# Questions about a minibinder for a DUF2690 protein

The target is the DUF2690 domain-containing protein from Amycolatopsis vastitatis.

Target sequence: MSHLNSGGDWSEAYVELRYSLKCHTAWARLSNAYGPDPGNFTGGYALIHRNSDLKQYRCDLVDAAENTSCYTAMVYDKDPITSSAYGFDHDWKLRHWVKAWTSPY

Starting binder: MRRMMDQTMYMIGNMYPMMLQLAEEAVERDPGVVRIMRRAQQNTRSTMERMDRLERRVYRSGDRRAFREFMREGMQLMQSMMNTMMEFMRRMQ

Here is the predicted structure of the unmutated complex.
């Protein structure tokens, strides 16, 4: 998992590249994140993408809450296929956008 | 300075998934899109990492030179992303 950050300011929000060994699938989950702030911003999102053919799915943070989450649909990613996840969110405490990429898996 | 930097990051953050979505559509017509998108991803990541460091300097000290460089890097990245998306759209035709 990768905590979202901006210039070394670490968010409590984190993005995970999740994997099912039984199904050989991967998906992204964004957790402990901040939903949309009605006064200023839409919520953030997570992406999963398959590195070989760029198949992707997105999930959006929709609950206006300080601790919300989303997860994407799965992509098939049996070796040698790899996937990466990306998270992007506006941290209400840090008051700026934070992001992270996971390593390919 | 903070509001403008925050808006710039917001715009980049929304352009990135749009670029990836167009690439996903274009790759069916032209597998070479994968290599183009990989370069664009690397450029986006490295540019945003540089922008993070500049943003940190602005937050710490009000460094106006770092602010101007942040904005320049952000505008260049957005232009590069738009050019890449236009290239993907051309390859879908």
């Amino acid at each position: 998992m990768s905590h979202l950050n901006s210039g070394g300011d670490w968010s409590e929000a984190y993005v995970e590249l999740r994997y099912s060994l039984k199904c050989h699938t991967a998906w992204a989950r964004l957790s402990n994140a901040y939903g949309p702030d009605p006064g200023n911003f839409t919520g953030g999102y997570a992406l999963i993408h398959r590195n070989s053919d760029l198949k992707q799915y997105r999930c959006d943070l929709v609950d206006a809450a300080e601790n919300t989450s989303c997860y994407t649909a799965m992509v098939y990613d049996k070796d040698p296929i790899t996937s990466s996840a990306y998270g992007f969110d506006h941290d209400w405490k840090l008051r700026h956008w934070v992001k992270a990429w996971t390593s390919p898996y | 300075m903070r509001r403008m930097m925050d808006q710039t990051m917001y715009m980049i953050g929304n352009m990135y998934p749009m670029m990836l979505q167009l690439a996903e559509e274009a790759v069916e017509r032209d597998p070479g899109v994968v290599r183009i998108m990989r370069r664009a991803q690397q450029n986006t990541r490295s540019t945003m990492e540089r922008m993070d460091r500049l943003e940190r300097r602005v937050y710490r000290s009000g460094d106006r030179r770092a602010f101007r460089e942040f904005m320049r890097e952000g505008m260049q990245l957005m232009q590069s992303m738009m050019n890449t998306m236009m290239e993907f759209m051309r390859r879908m035709q």

Nothing here is measured: every structure and outcome is a computed prediction.

## Leu20 to Ser, Gln21 to Glu, Glu24 to Leu, Glu55 to Tyr

What is your verdict on these binder mutations: a help, a hindrance, or neither for binding?

Prediction: A large hindrance, so the starting design remains the parent.

Leu24 loses glutamate's salt bridge to target Lys55, and Ser20 trades packing against target His49 and Gln56 for a hydrogen bond to the latter. Glu21 only grazes the target, while Tyr55 exchanges a hydrogen bond to target Ser6 for contact with target His96. Any of these could contribute.

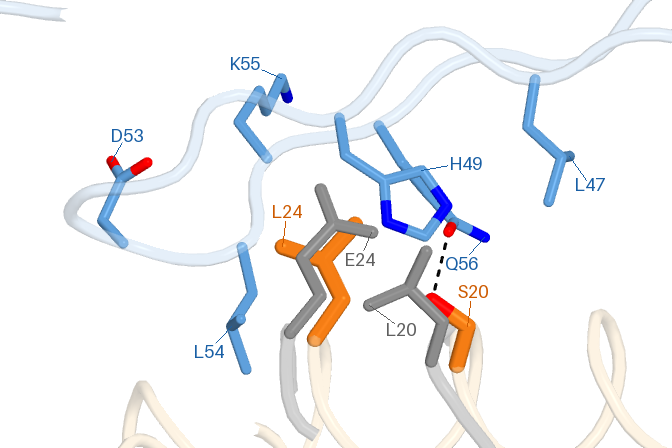
Glu24 to Leu and Leu20 to Ser, with old side chains gray, new ones orange, and target residues, including His49 and Lys55, blue. The close-ups each come from a single predicted structure, whose polar contacts are dashed; the text goes by what most predictions agree on, which may be fewer bonds.

## Arg45 to Gln, Arg56 to Glu

Can you tell me whether binding gets worse or better with this candidate?

Prediction: Most likely neither. The parent stays.

Gln45 lies against target Trp101 as arginine did, and Glu56 still touches target Gly7, though without the backbone hydrogen bond. Neither positive charge seems essential.

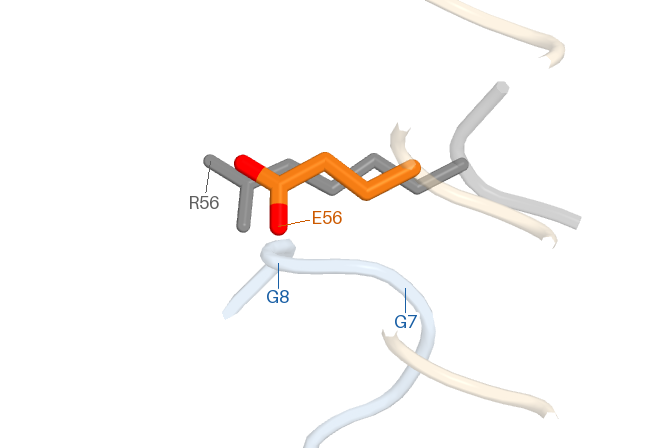
Arg56 to Glu beside target Gly7 and Gly8.

## Glu24 to Asp, Tyr59 to Phe

Is binding better after Glu24 to Asp and Tyr59 to Phe, or not?

Prediction: No, it's worse, and both are dropped.

Aspartate keeps the negative charge but is one carbon shorter, apparently too short for the salt bridge to target Lys55. Phe59 adds contact with target Gly7 and Asp9, without rescuing the candidate.

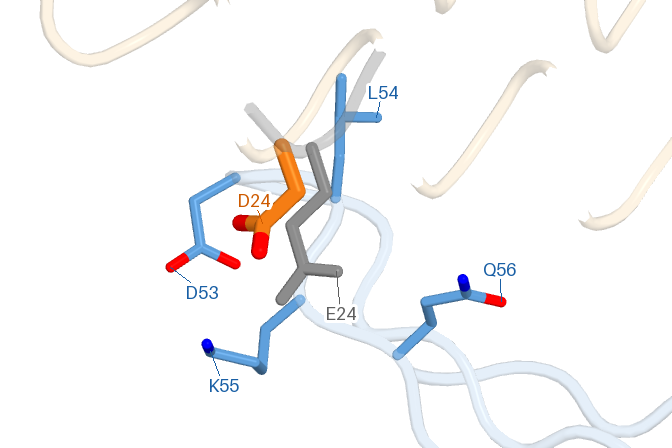
Glu24 to Asp beside target Leu54 and Lys55.

## Leu20 to Val, Gln21 to Asn, Glu24 to Gln

Would you say this trio favours or disfavours binding?

Prediction: It disfavours binding, so the parent stands.

Val20 preserves leucine's packing partners, and Asn21 and Gln24 both hydrogen-bond to target Gln56. Neutral glutamine cannot form the salt bridge to target Lys55, however, a loss that may outweigh the new bonds.

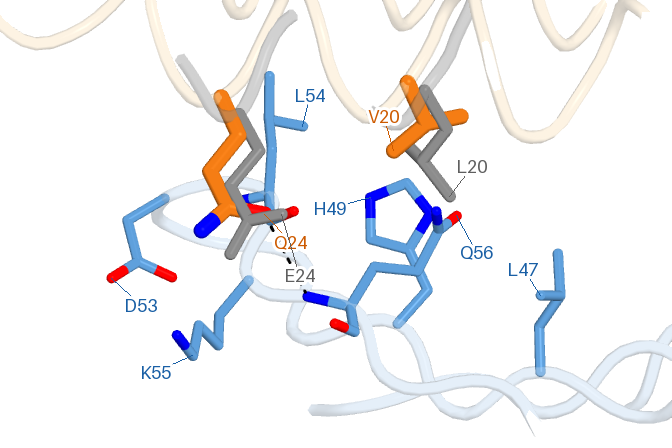
Glu24 to Gln and Leu20 to Val near target His49, Lys55 and Gln56.

## Leu20 to Ser, Glu24 to Arg, Met48 to Phe

Are these mutations a help, a hindrance, or neither?

Prediction: A hindrance. None is kept.

Arg24 puts a positive charge beside target Lys55, probably turning attraction into repulsion. Little Ser20 again gives up packing against target His49, while Phe48 keeps methionine's partners, target Lys99 and Trp101.

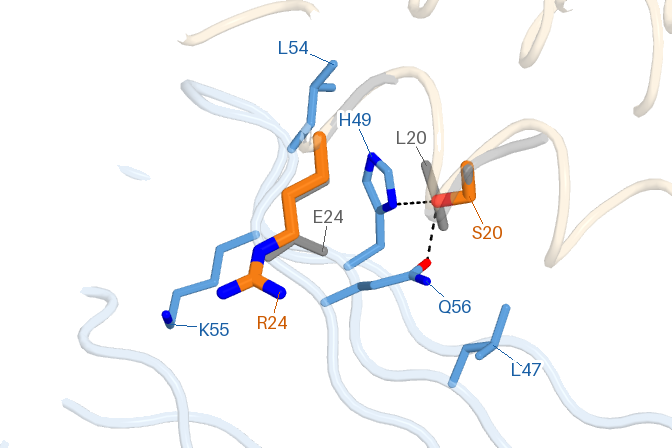
Glu24 to Arg and Leu20 to Ser near target His49, Lys55 and Gln56.

## Met9 to Asn, Thr44 to Phe, Arg56 to Glu

Does binding get worse or better with this combination?

Prediction: Better, most likely. This becomes the parent.

Phe44 brings a ring against target Tyr86, where threonine made no lasting contact. Asn9 swaps packing against target Trp97 for a hydrogen bond to target Ser6. Either could explain the gain; Glu56, touching target Gly7, has already appeared in a neutral candidate.

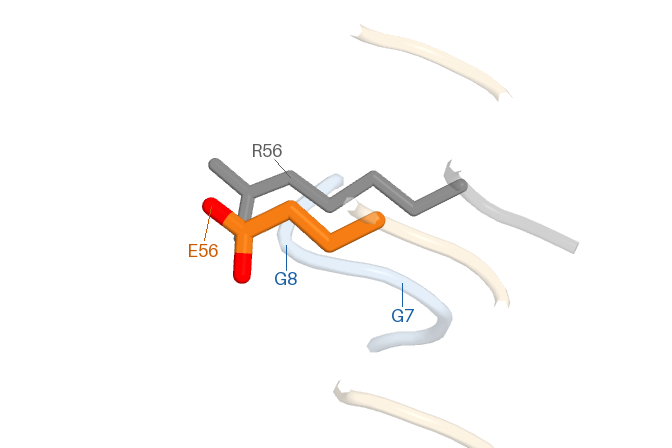
Arg56 to Glu with target Gly7 and Gly8.

## Arg45 to Gln, Asp52 to Asn, Asn83 to Pro

Is binding better after these mutations, or not?

Prediction: Not better; about the same. The parent stays.

Asn52 replaces the salt bridge to target Lys99 with a hydrogen bond and still bonds to target Gly7, so charge seems optional here. Gln45 loses a bond to target Thr102, and position 83 remains off the interface.

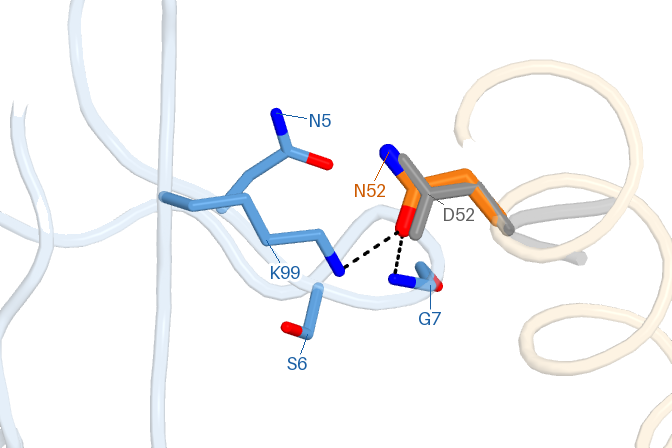
Asp52 to Asn beside target Gly7 and Lys99.

## Gly13 to Asn, Glu56 to Asp

Do Gly13 to Asn and Glu56 to Asp favour or disfavour binding?

Prediction: They strongly disfavour it and are discarded.

Asn13 gains contacts with target Tyr86 and Phe88, and Asp56 still touches target Gly7. But binder Tyr16 loses its packing against target Tyr86, and binder Asp6 its bond to target Trp97. A polar amide among these rings may be costly to bury.

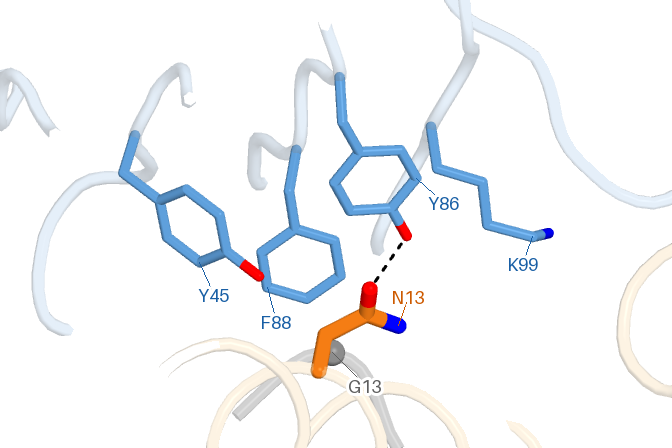
Gly13 to Asn among target Tyr45, Tyr86 and Phe88.

## Gly13 to Phe, Arg45 to Gln

Your verdict on Gly13 to Phe with Arg45 to Gln: help, hindrance, or neither?

Prediction: Neither, really. The parent is retained.

Phe13 settles against target Phe88, Trp97 and Lys99, and Gln45 bonds to target Tyr86 instead of Thr102. Losses elsewhere, including binder Met48's contact with target Lys99, may cancel the gains.

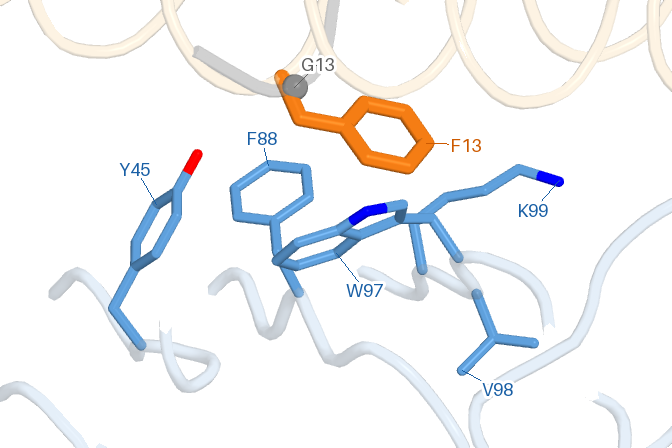
Gly13 to Phe among target Phe88, Trp97 and Lys99.

## Tyr10 to Phe, Asp52 to Asn

Can you tell me whether this pair makes binding worse or better?

Prediction: Better, most likely. Both are carried forward.

Without the hydroxyl, Phe10 still rests against target Trp97. Asn52 hydrogen-bonds to target Asn5, Gly7 and Lys99, as suits an amide that can both donate and accept. It also appeared in a neutral candidate, and neither mutation is tested alone.

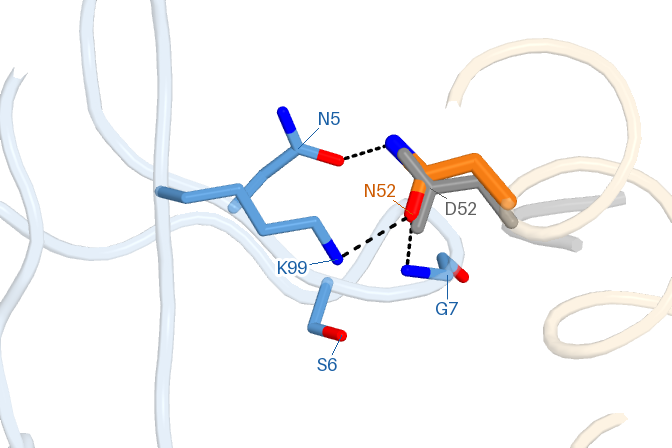
Asp52 to Asn with target Asn5, Gly7 and Lys99.

## Gly13 to Phe, Pro17 to Val, Gln21 to Arg, Gln41 to Glu

Is binding better after this set, or not?

Prediction: Better, yes. This is the new parent.

Phe13 now nestles among target Tyr45, Tyr86, Phe88, Lys99 and Trp101. Val17 touches target Tyr45 and Leu47, Glu41 bonds to target Tyr86 rather than His49, and Arg21 stays peripheral. Removing a helix-distorting proline may help the ring fit, but the credit belongs to the set.

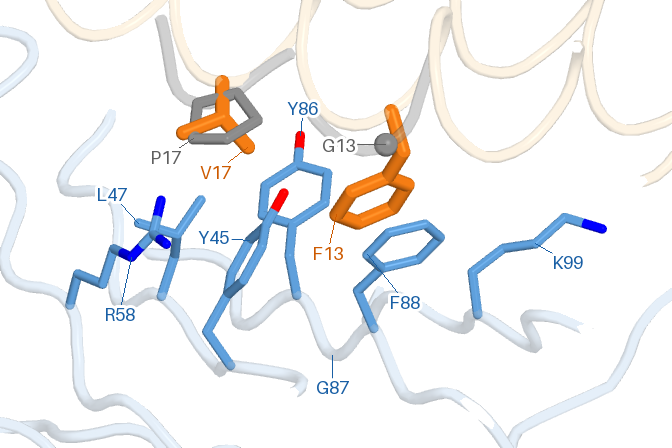
Gly13 to Phe and Pro17 to Val among target Tyr45, Leu47, Tyr86 and Phe88.

## Tyr16 to Lys, Val17 to Asp, Ser61 to Glu

Would you say these mutations favour or disfavour binding?

Prediction: They strongly disfavour it. The parent stands.

Lys16 still reaches target Tyr86, and Glu61 stays off the interface. Asp17 gains a salt bridge to target Arg58 but leaves target Leu47, while binder Phe13 loses some aromatic packing. Charges probably suit this largely nonpolar patch poorly.

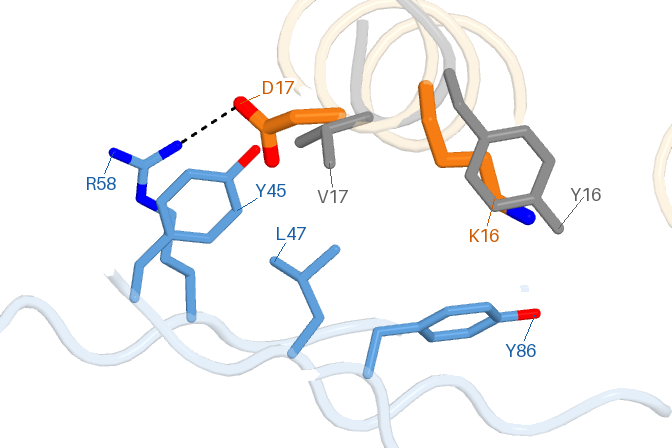
Val17 to Asp and Tyr16 to Lys near target Leu47, Arg58 and Tyr86.

## Arg21 to Met, Glu24 to Asp

Is Arg21 to Met with Glu24 to Asp a help, a hindrance, or neither?

Prediction: A hindrance. Neither mutation is kept.

Position 21 only brushes target Gln56 either way. Asp24 keeps its packing but loses the salt bridge to target Lys55, again suggesting that reach matters.

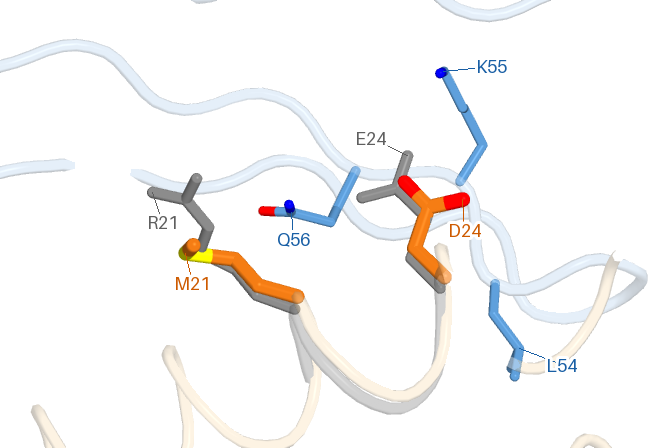
Glu24 to Asp and Arg21 to Met near target Lys55 and Gln56.

## Glu24 to Ile, Glu55 to Leu

Does binding get worse or better with this candidate?

Prediction: Far worse, most likely. The parent stays.

The modelled placement is too uncertain to show new contacts. These hydrocarbon side chains cannot, however, replace the parent's salt bridge to target Lys55 or its hydrogen bond to target Gly7.

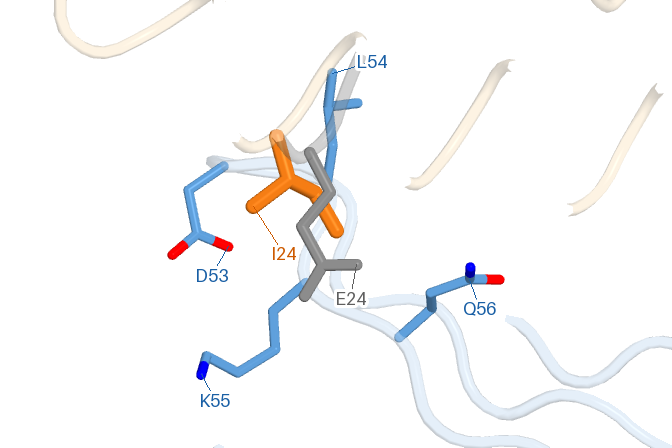
Glu24 to Ile with target Leu54 and Lys55.

## Arg2 to Glu, Val33 to Ile, Tyr59 to Leu, Arg60 to Glu

Is binding better after these mutations, or not?

Prediction: Not better; essentially unchanged. None is adopted.

Positions 2, 33 and 60 have little or no target contact, and Leu59 keeps target Gly7 while losing target Asp9. The margins of the interface appear tolerant.

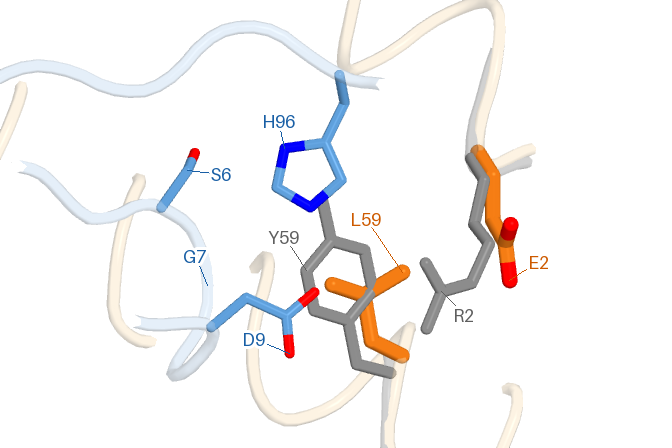
Tyr59 to Leu and Arg2 to Glu with target Gly7, Asp9 and His96.

## Val17 to Glu, Leu20 to Ile, Glu24 to Asp

Does this combination favour or disfavour binding?

Prediction: It disfavours binding and is dropped.

Glu17 adds a salt bridge to target Arg58, and Ile20 still meets target His49. Yet Asp24 again lacks the bridge to target Lys55, and binder Phe13 loses target Trp101. The new bridge apparently cannot compensate.

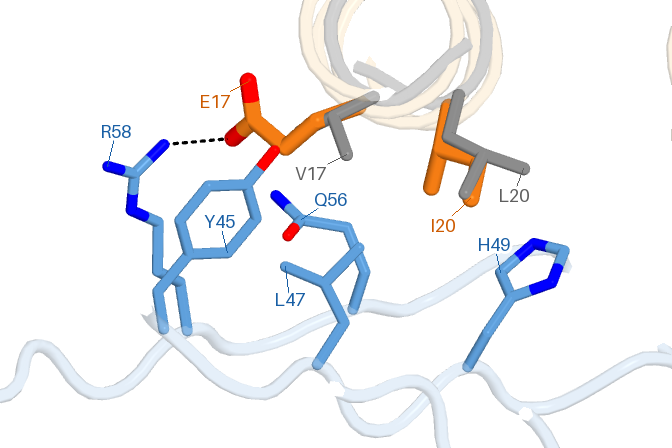
Val17 to Glu and Leu20 to Ile near target Leu47, His49 and Arg58.

## Tyr16 to Ala, Glu41 to Asp

Could you give me your verdict on this pair: help, hindrance, or neither?

Prediction: A large hindrance. The parent stays.

Ala16 loses both packing and a hydrogen bond with target Tyr86, whereas Asp41 retains its bond to that residue. The missing ring is the likelier cause.

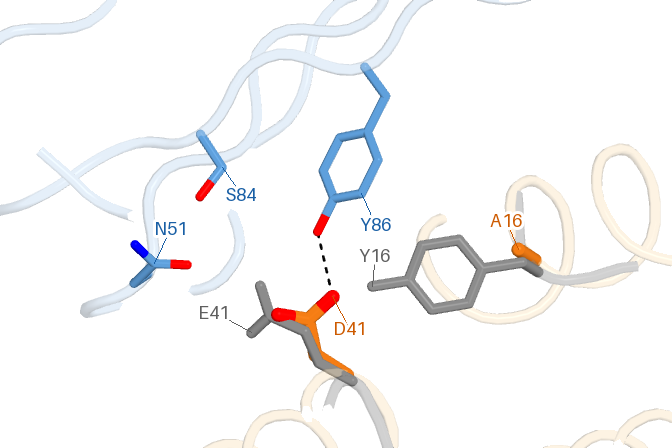
Glu41 to Asp and Tyr16 to Ala near target Ser84 and Tyr86.

## What the target wants from a binder

The best design, predicted to bind far better than the start, carries Met9 to Asn, Tyr10 to Phe, Gly13 to Phe, Pro17 to Val, Gln21 to Arg, Gln41 to Glu, Thr44 to Phe, Asp52 to Asn and Arg56 to Glu.

Final binder: MRRMMDQTNFMIFNMYVMMLRLAEEAVERDPGVVRIMRRAEQNFRSTMERMNRLEERVYRSGDRRAFREFMREGMQLMQSMMNTMMEFMRRMQ

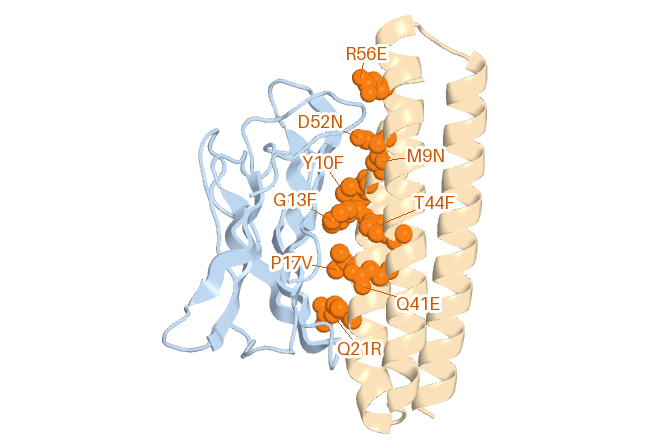
The final complex, target pale blue and binder pale orange, with side chains that differ from the start as orange spheres.

Because mutations come in groups, preferences at single positions are inferences. The predictions favour aromatic rings at binder positions 10, 13, 16 and 44 against the target's aromatic strands, with nonpolar Val17 and Leu20 alongside. They favour glutamate at 24, with the charge and length to pair with target Lys55: every candidate replacing it fares worse. Hydrogen-bonding side chains suit position 41, by target Tyr86, and positions 52 and 55, by the target's Gly7 loop.

The predictions argue against shortening, neutralising or reversing the charge of binder Glu24, and against asparagine at 13, alanine or lysine at 16, acids at 17 and serine at 20.